# Antibody Fv variants against an Mth938-like domain-containing protein

The target is an Mth938-like domain-containing protein from Alphaproteobacteria, and the sequence used may represent a single domain. The binding site spans strands, loops and a helical stretch, combining nonpolar side chains, accessible backbone and several acidic residues.

Target sequence: MELSNTDFGSQPPIDAYGEMGFRIDKKRVEGSMYLLPDVGMFPWGVTAIDQVTPDHFVEIAAAIESFDLLLIGTGASLQFPSKEVREHLINIPLHFEVMDTGAACRTYNVLLGEQRRVAAALIAVE

Starting Fv: VH: QVQLVQSGAEVKKPGASVKVSCKAFGYNFTDDNMHWVRQAPGQGLEWVGWITPRRGLTRYAQKFQGRVTMTRDTSISTAYMELSRLRSDDTAVYYCARSPRYSPNIKISWGQGTMVTVSS VL: DIQMTQSPSSVSASVGDRVTIACQASQYIDNYLNWYQQRPGKAPQLLIYAASNLASGVPSRFSGSGSGTDFTLTINSLQPEDFATYYCQQQMKGLLTFGGGTKLEIK

Predicted structure:
Amino acid sequence: MELSNTDFGSQPPIDAYGEMGFRIDKKRVEGSMYLLPDVGMFPWGVTAIDQVTPDHFVEIAAAIESFDLLLIGTGASLQFPSKEVREHLINIPLHFEVMDTGAACRTYNVLLGEQRRVAAALIAVE
Amino acid sequence: QVQLVQSGAEVKKPGASVKVSCKAFGYNFTDDNMHWVRQAPGQGLEWVGWITPRRGLTRYAQKFQGRVTMTRDTSISTAYMELSRLRSDDTAVYYCARSPRYSPNIKISWGQGTMVTVSS
Amino acid sequence: DIQMTQSPSSVSASVGDRVTIACQASQYIDNYLNWYQQRPGKAPQLLIYAASNLASGVPSRFSGSGSGTDFTLTINSLQPEDFATYYCQQQMKGLLTFGGGTKLEIK
Repeated sequence: MELSNTDFGSQPPIDAYGEMGFRIDKKRVEGSMYLLPDVGMFPWGVTAIDQVTPDHFVEIAAAIESFDLLLIGTGASLQFPSKEVREHLINIPLHFEVMDTGAACRTYNVLLGEQRRVAAALIAVE
Repeated sequence: QVQLVQSGAEVKKPGASVKVSCKAFGYNFTDDNMHWVRQAPGQGLEWVGWITPRRGLTRYAQKFQGRVTMTRDTSISTAYMELSRLRSDDTAVYYCARSPRYSPNIKISWGQGTMVTVSS
Repeated sequence: DIQMTQSPSSVSASVGDRVTIACQASQYIDNYLNWYQQRPGKAPQLLIYAASNLASGVPSRFSGSGSGTDFTLTINSLQPEDFATYYCQQQMKGLLTFGGGTKLEIK
């Protein structure tokens, strides 16, 4: 068959992370980034979670119908986004889970392999 | 080889609408994003917005909110930009431009441009 | 929104000269900066991507440098075909915003 849950090839997994970047679809991307299903990959423009504001989610929220869950990778260790950010996301509403960047990359790949509609916003790590 | 072929030049009166088309060749139309960029005579390049052909998601520059609509027909690999309530300062060449969704491939492929002239 | 400032807006130069064009972003954009050449009546053509990488088929007399907010395009030993308008363009967050352009004219 047939139809078309074969989008597997159009959403590449995260191949690697570290050295202040990521490898996706066998190509290197520098810096923090976000991934939106069916939309693509984009630089995020932050280097630490404490730099993240509600405005950093404008593009992600605009694509909210493309995903069911946002994974937020907070860097080398778990750090919660500010209260202002968490309240903003809840009020959209946007379902999100916070974890360190390595955990977020691994969880993203697992959920992608399960055909889940998952987005990620990831702080780059060493 | 990626190729984007745009519709022909248009002459419009103020207050009318224009719809420019961009037919894609040489790649899977739904795999990549389509931008629209304009250039008024003697001026620089100005981003209008983009569309994701697979799902039809759009993002418009604030200047064009409420006047621009971007659509596509995936069955014929064609993207459209419609601009309404035209003014004389909308006179420009309108380009479609294709960007890959998943990078580091940042090469943007451009259409040949469509001249839209708005005059009374 | 990210603003891109190019300087100079125009420059007059002779064949064989070295020209430097600057581009400054209003916010940190890492190396997500491209340079384009546009000849009259033509669509822009990519010269440099990711701040410093030559696009396929671009002569080695073109080079790009910079990261963060300050970027430079350098053209060594200008040729007649290099007289055109040059644009920087950033791709942070997937938006395309362009500098105002630098027109390179024959002296």

All structures and binding outcomes described here come from computational prediction, and none is an experimental measurement. Binder residues carry the prefix H: (heavy chain) or L: (light chain), while target residues have no prefix. Numbering is sequential along each chain. Each variant is compared with the parent sequence, meaning the best design up to that point.

## 1. H:p.Thr52Tyr + L:p.Asp30Met

Predicted binding after H:p.Thr52Tyr + L:p.Asp30Met deteriorates sharply. In the parent sequence, H:Thr52 in CDR-H2 rests against Val39, while L:Asp30 in CDR-L1 has no consistent contact with the target. The variant cannot be placed on the target with confidence. A tyrosine ring may be too large for the space beside Val39, but the effects of the two edits cannot be separated. Neither is kept.

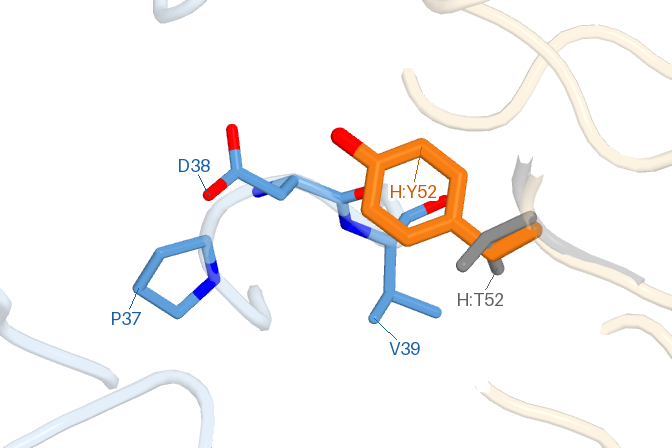
H:p.Thr52Tyr is overlaid on the parent pose near Pro37, Asp38 and Val39, with the old side chain in gray, the new one in orange and target residues in blue. Here and below, any dashes link polar atoms that lie close in one sampled model; some don't hold up in repeat predictions, and the text doesn't count them.

## 2. H:p.Arg101Thr + H:p.Pro104Ala

The expectation is that H:p.Arg101Thr + H:p.Pro104Ala greatly weakens binding. Both positions lie in CDR-H3. H:Arg101 lies along Val39 and Gly40, hydrogen-bonds to the Asp38 backbone and pairs its own backbone with that of Met41. H:Pro104 only grazes Val29. No reliable pose emerges for the variant. Threonine lacks the reach of arginine and alanine lacks the rigidity of proline, so either edit could unsettle the loop. Both are discarded.

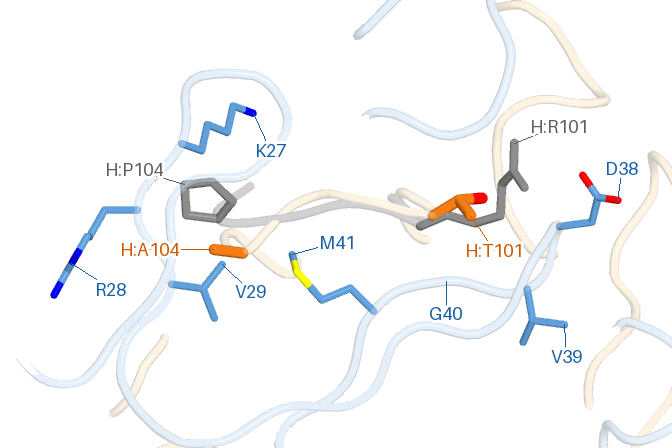
H:p.Arg101Thr + H:p.Pro104Ala is shown with Lys27 to Val29 and Asp38 to Met41.

## 3. H:p.Ser103Asp + H:p.Ile106Pro

The model estimates that H:p.Ser103Asp + H:p.Ile106Pro boosts binding. In CDR-H3, H:Ser103 makes only marginal contact with Lys27 and Met41, whereas the new aspartate forms a salt bridge with Lys27. Neither H:Ile106 nor its replacement steadily contacts the target, although proline may stiffen the loop.

Elsewhere, H:Arg55 loses its salt bridge with Asp38, and L:Met92 loses contact with Gly45. The new charge pair plausibly helps, but neither edit is tested alone. Both enter the parent sequence.

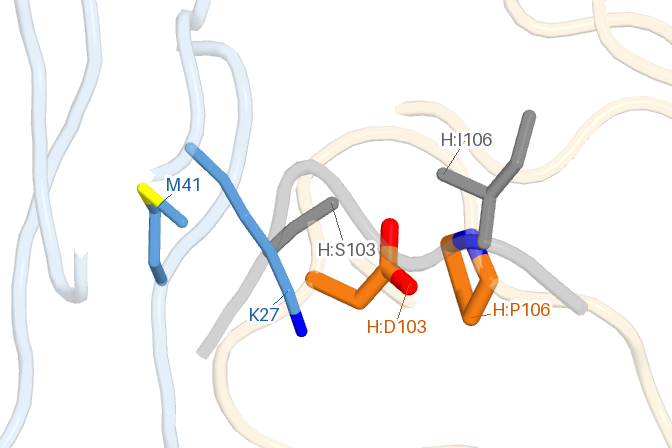
H:p.Ser103Asp + H:p.Ile106Pro is shown with Lys27 and Met41.

## 4. H:p.Tyr102Asn

For H:p.Tyr102Asn, the prediction is that binding holds steady. H:Tyr102 in CDR-H3 sits against Pro12, Gly40 and Met41 and hydrogen-bonds to the Leu36 backbone. Asparagine retains only the Pro12 contact. The salt bridge from H:Arg55 to Asp38 returns, while that from H:Asp103 to Lys27 disappears. The aromatic ring thus appears dispensable despite its many neighbors. With no clear gain, the parent sequence keeps tyrosine.

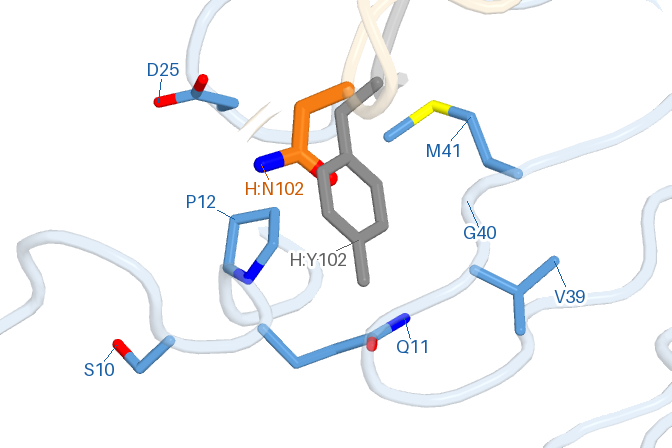
H:p.Tyr102Asn is shown with target residues including Pro12, Gly40 and Met41.

## 5. H:p.Arg101Trp

Modelled binding after H:p.Arg101Trp falls steeply. The CDR-H3 arginine runs along Asp38, Val39 and Gly40 and makes a main-chain hydrogen bond with Met41. With tryptophan, the model finds no dependable binding arrangement. A rigid, bulky ring probably cannot follow this surface as a flexible arginine does, and it also removes a positive charge near Asp38. Arginine is retained.

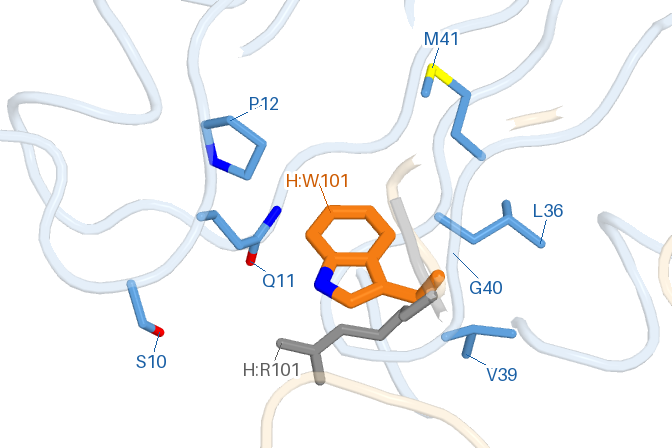
H:p.Arg101Trp is shown with target residues including Pro12, Val39, Gly40 and Met41.

## 6. H:p.Asn33Asp + L:p.Lys93Asn

H:p.Asn33Asp + L:p.Lys93Asn is expected to weaken binding severely. H:Asn33 in CDR-H1 hydrogen-bonds to the Val39 backbone. L:Lys93 in CDR-L3 lies against Glu59 and bonds to Tyr34 through its own backbone. The variant's pose is too uncertain to assign new contacts. Both edits make the binder more negative opposite an acidic site, which may be unfavorable, but this pair does not reveal their separate effects. Neither is adopted.

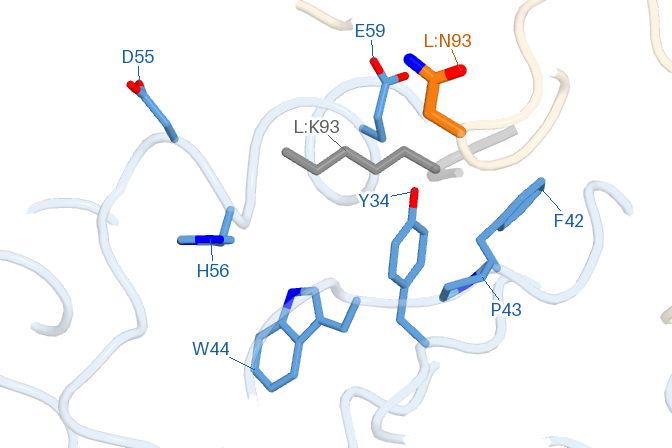
L:p.Lys93Asn is shown with target residues including Tyr34, Asp55 and Glu59.

## 7. H:p.Arg55Asp

By the model's estimate, H:p.Arg55Asp greatly diminishes binding. H:Arg55 in CDR-H2 touches Asp38 but also sits near the like charge of Arg117. The aspartate variant yields no trustworthy pose. Although reversing the charge should relieve repulsion from Arg117, it would put a carboxylate beside Asp38, which is probably more costly. The parent sequence is unchanged.

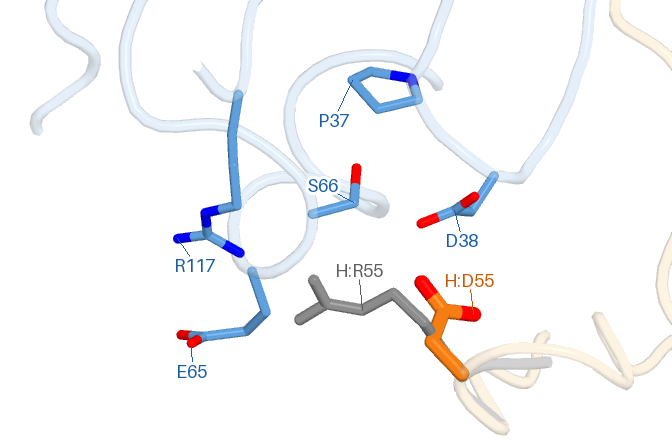
H:p.Arg55Asp is shown with Pro37, Asp38, Glu65, Ser66 and Arg117.

## 8. H:p.Asn33Asp

The computed result for H:p.Asn33Asp alone is that binding deteriorates sharply. No confident complex is obtained. The asparagine amide can donate a hydrogen bond to the Val39 backbone, whereas aspartate has a similar shape but is charged and lacks that donor, a likely reason for the loss. This edit is sufficient to produce a decline like that of variant 6, leaving the effect of L:p.Lys93Asn unknown. Asparagine stays.

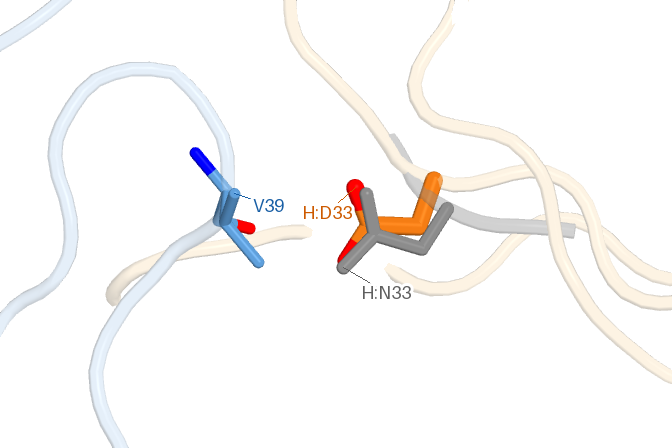
H:p.Asn33Asp is shown with Val39.

## 9. H:p.Asn33Trp

Predicted binding after H:p.Asn33Trp deteriorates. Tryptophan preserves the hydrogen bond to the Val39 backbone and adds nonpolar contact with Val39 and Phe42, but H:Thr52 loses its own contact with Val39. The indole seems to supply the donor at the price of crowding its surroundings, so added contact need not mean a better fit. The edit is not kept.

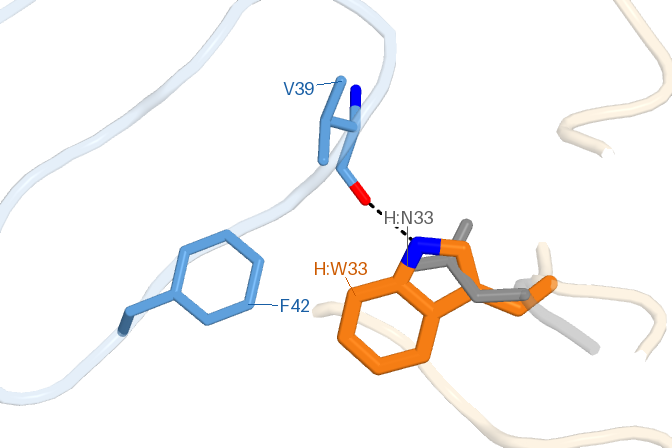
H:p.Asn33Trp is shown with Val39 and Phe42.

## 10. H:p.Asn33Phe + H:p.Asp103Glu

The expectation is that H:p.Asn33Phe + H:p.Asp103Glu weakens binding by a wide margin. The variant has no well-defined position on the target. A phenylalanine side chain cannot reproduce the hydrogen bond from H:Asn33 to Val39. Glutamate keeps the charge that pairs H:Asp103 with Lys27 but extends it by one carbon. Loss of the donor fits variants 8 and 9, although the longer acid may also contribute. Both edits are dropped.

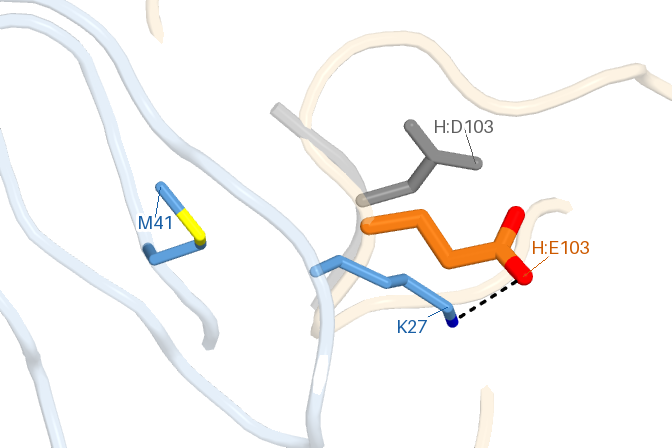
H:p.Asp103Glu is shown with Lys27 and Met41.

## 11. H:p.Tyr102Arg

The model estimates that H:p.Tyr102Arg strongly diminishes binding. Arginine forms a salt bridge with Asp25 but gives up the tyrosine's contacts with Pro12, Leu36, Gly40 and Met41. Neighboring H:Arg101 also loses its main-chain hydrogen bond with Met41. Since asparagine is tolerated here, the missing ring is an unlikely explanation. More plausibly, reaching toward Asp25 pulls CDR-H3 out of its backbone pairing. Tyrosine remains.

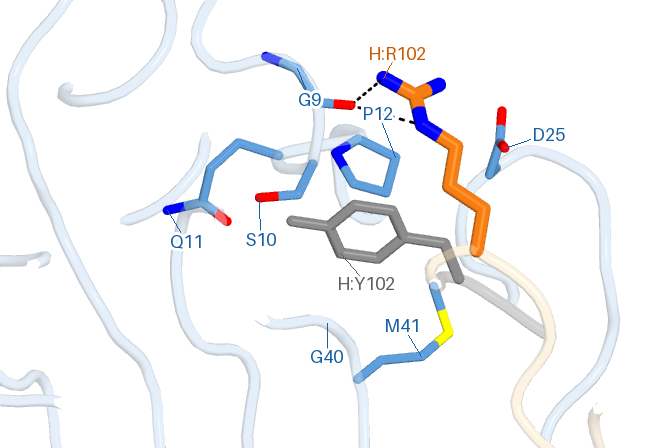
H:p.Tyr102Arg is shown with target residues including Pro12, Asp25, Gly40 and Met41.

## 12. L:p.Lys93Arg

For L:p.Lys93Arg, the prediction is that binding improves. Arginine keeps the hydrogen bond from the CDR-L3 backbone to Tyr34. Where lysine simply rests against Glu59, arginine forms salt bridges with Asp55 and Glu59, lies against Tyr34 and Trp44, and adds a main-chain hydrogen bond with Pro43.

Elsewhere, H:Arg55 regains its salt bridge with Asp38, L:Tyr32 bonds to the Glu30 backbone, and L:Met92 again meets Gly45. A larger side chain with a flat end may suit this aromatic and acidic patch, though the role of any single contact is uncertain. The edit joins the parent sequence.

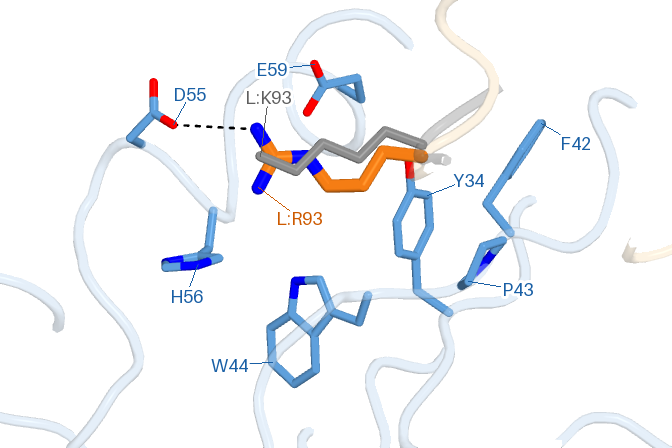
L:p.Lys93Arg is shown with target residues including Tyr34, Pro43, Trp44, Asp55 and Glu59.

## 13. H:p.Arg59Val + L:p.Tyr32Asn

Modelled binding after H:p.Arg59Val + L:p.Tyr32Asn declines. H:Arg59 in CDR-H2 brushes Val58, Glu59 and Ala62, and valine keeps only the faint Ala62 contact. In CDR-L1, asparagine still meets Pro43 but lacks the tyrosine's hydrogen bond to the Glu30 backbone. L:Arg93 also loses its salt bridge with Asp55. Shorter reach at either position could account for the decline, and neither edit is carried forward.

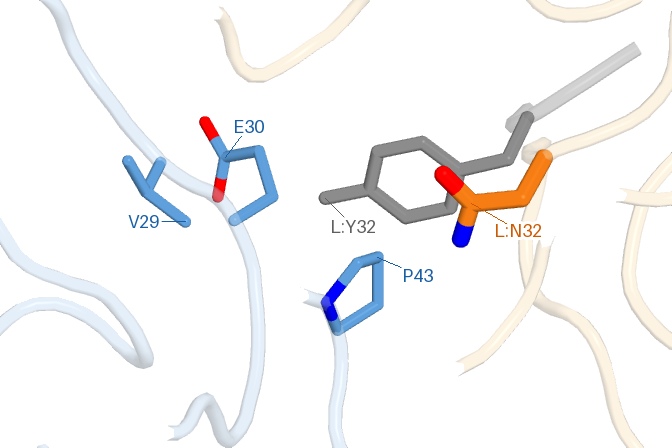
L:p.Tyr32Asn is shown with Val29, Glu30 and Pro43.

## 14. H:p.Pro104Glu

H:p.Pro104Glu is expected to weaken binding greatly. In the current parent sequence, this CDR-H3 proline nestles against Val29 and Met41. The glutamate variant cannot be positioned reliably. It would bring a charge to a nonpolar patch and release a constraint on the loop backbone, and either may explain the result. Proline is retained.

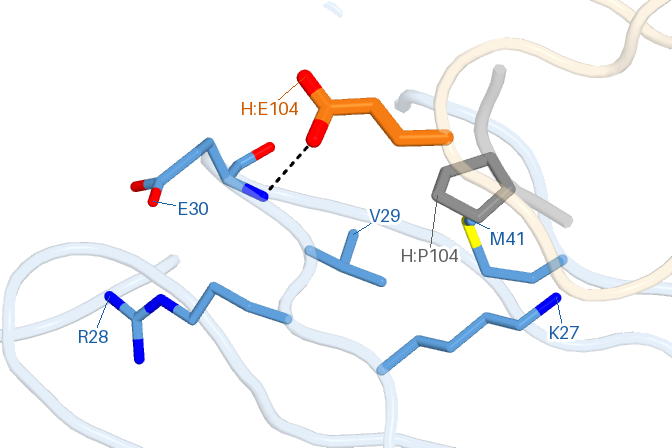
H:p.Pro104Glu is shown with Lys27 to Glu30 and Met41.

## 15. L:p.Leu95Tyr

By the model's estimate, L:p.Leu95Tyr diminishes binding. L:Leu95 in CDR-L3 only skims Glu59, whereas tyrosine makes fuller contact with it. No loss is seen elsewhere, so the contacts do not explain this outcome. The parent sequence keeps leucine.

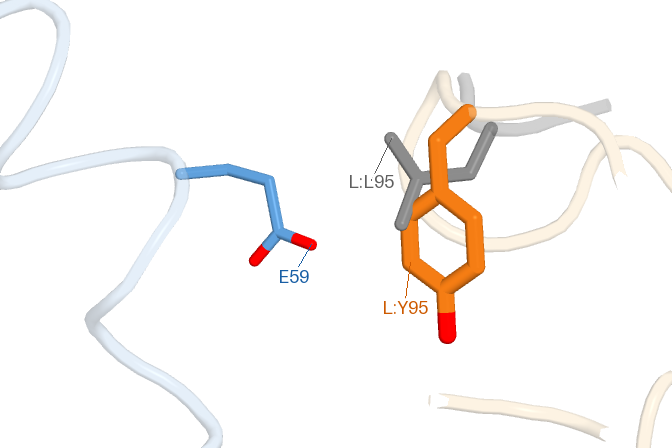
L:p.Leu95Tyr is shown with Glu59.

## 16. L:p.Arg93Tyr

The computed result for L:p.Arg93Tyr is that binding stays comparable. Tyrosine makes only light contact with Tyr34 and Glu59, without the arginine's salt bridges or hydrogen bonds. The heavy-chain contacts also shift. H:Thr52 now touches and hydrogen-bonds to Asp38, and H:Arg55 exchanges its salt bridge with Asp38 for a bond from its backbone. H:Arg54 no longer rests on Asp38, nor H:Arg101 on Gly40.

The new hydrogen bonds may compensate, and the L:Arg93 salt bridges appear not to be essential. Arginine nevertheless stays, as tyrosine offers no clear advantage.

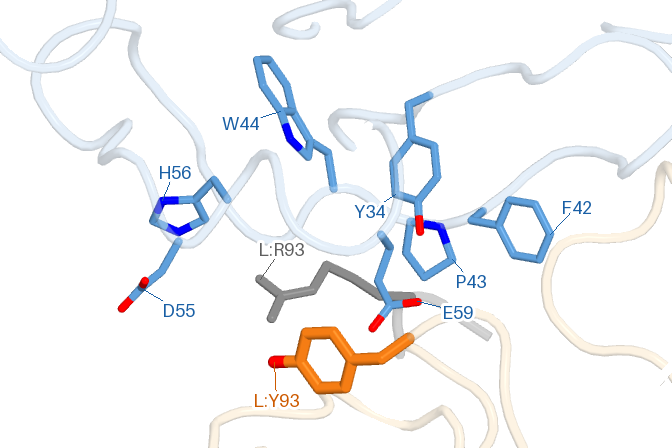
L:p.Arg93Tyr is shown with target residues including Tyr34, Trp44, Asp55 and Glu59.

## 17. H:p.Arg55Asn

Predicted binding after H:p.Arg55Asn improves. The CDR-H2 arginine contacts Asp38 and Ser66, forms a salt bridge with Asp38 and hydrogen-bonds to the Glu65 backbone, but lies close to Arg117. Asparagine keeps only the packing against Asp38, and H:Arg101 loses contact with Gly40.

Relief of repulsion from Arg117 may outweigh these losses. Together with variant 7, this suggests that a position flanked by opposite target charges is better served by a neutral side chain. The edit is carried forward.

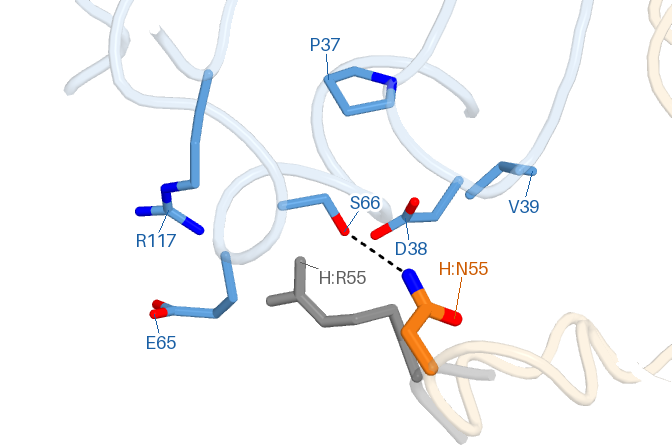
H:p.Arg55Asn is shown with target residues including Asp38, Glu65, Ser66 and Arg117.

## Final design and target preferences

Variant 17 is the best design overall, differing from the start by H:p.Arg55Asn + H:p.Ser103Asp + H:p.Ile106Pro + L:p.Lys93Arg. Its predicted binding is far better than that of the starting Fv, and its interface is modelled with confidence.

Final Fv: VH: QVQLVQSGAEVKKPGASVKVSCKAFGYNFTDDNMHWVRQAPGQGLEWVGWITPRNGLTRYAQKFQGRVTMTRDTSISTAYMELSRLRSDDTAVYYCARSPRYDPNPKISWGQGTMVTVSS VL: DIQMTQSPSSVSASVGDRVTIACQASQYIDNYLNWYQQRPGKAPQLLIYAASNLASGVPSRFSGSGSGTDFTLTINSLQPEDFATYYCQQQMRGLLTFGGGTKLEIK

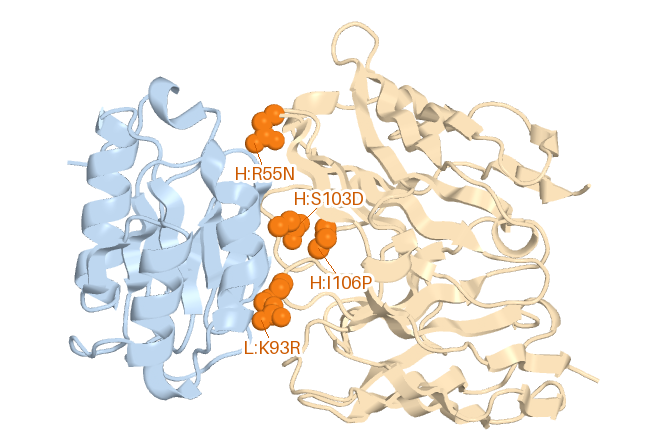
The whole final complex is shown with the target in pale blue, the binder in pale orange and side chains that differ from the start as orange spheres.

The predictions favor a heavy chain that follows the target backbone from Asp38 to Met41. This calls for a compact hydrogen-bond donor at H:Asn33 and a long, flexible side chain at H:Arg101, with its main chain paired to Met41. H:Pro104 supplies rigid, nonpolar contact with Val29, while H:Tyr102 can give way to neutral asparagine. Beside Asp38, H:Arg54 provides the salt bridge, and neutral H:Asn55 is preferred to either charged residue tested. H:Asp103, which rests against Lys27 in the final model, is supported only in combination with H:Pro106.

On the light chain, the predictions favor L:Arg93 over lysine at the patch formed by Tyr34, Trp44, Asp55 and Glu59, with tyrosine a comparable alternative. L:Tyr32 and L:Met92 cover Pro43, and H:Arg59 adds another salt bridge to Glu59.

The predictions disfavor acids in place of H:Asn33, H:Asn55 or H:Pro104, large aromatic rings in place of H:Asn33, H:Arg101 or L:Leu95, and arginine in place of H:Tyr102. Overall, they favor preserving the heavy chain's hydrogen bonds to the target backbone and avoiding like-charge neighbors over simply adding contacts.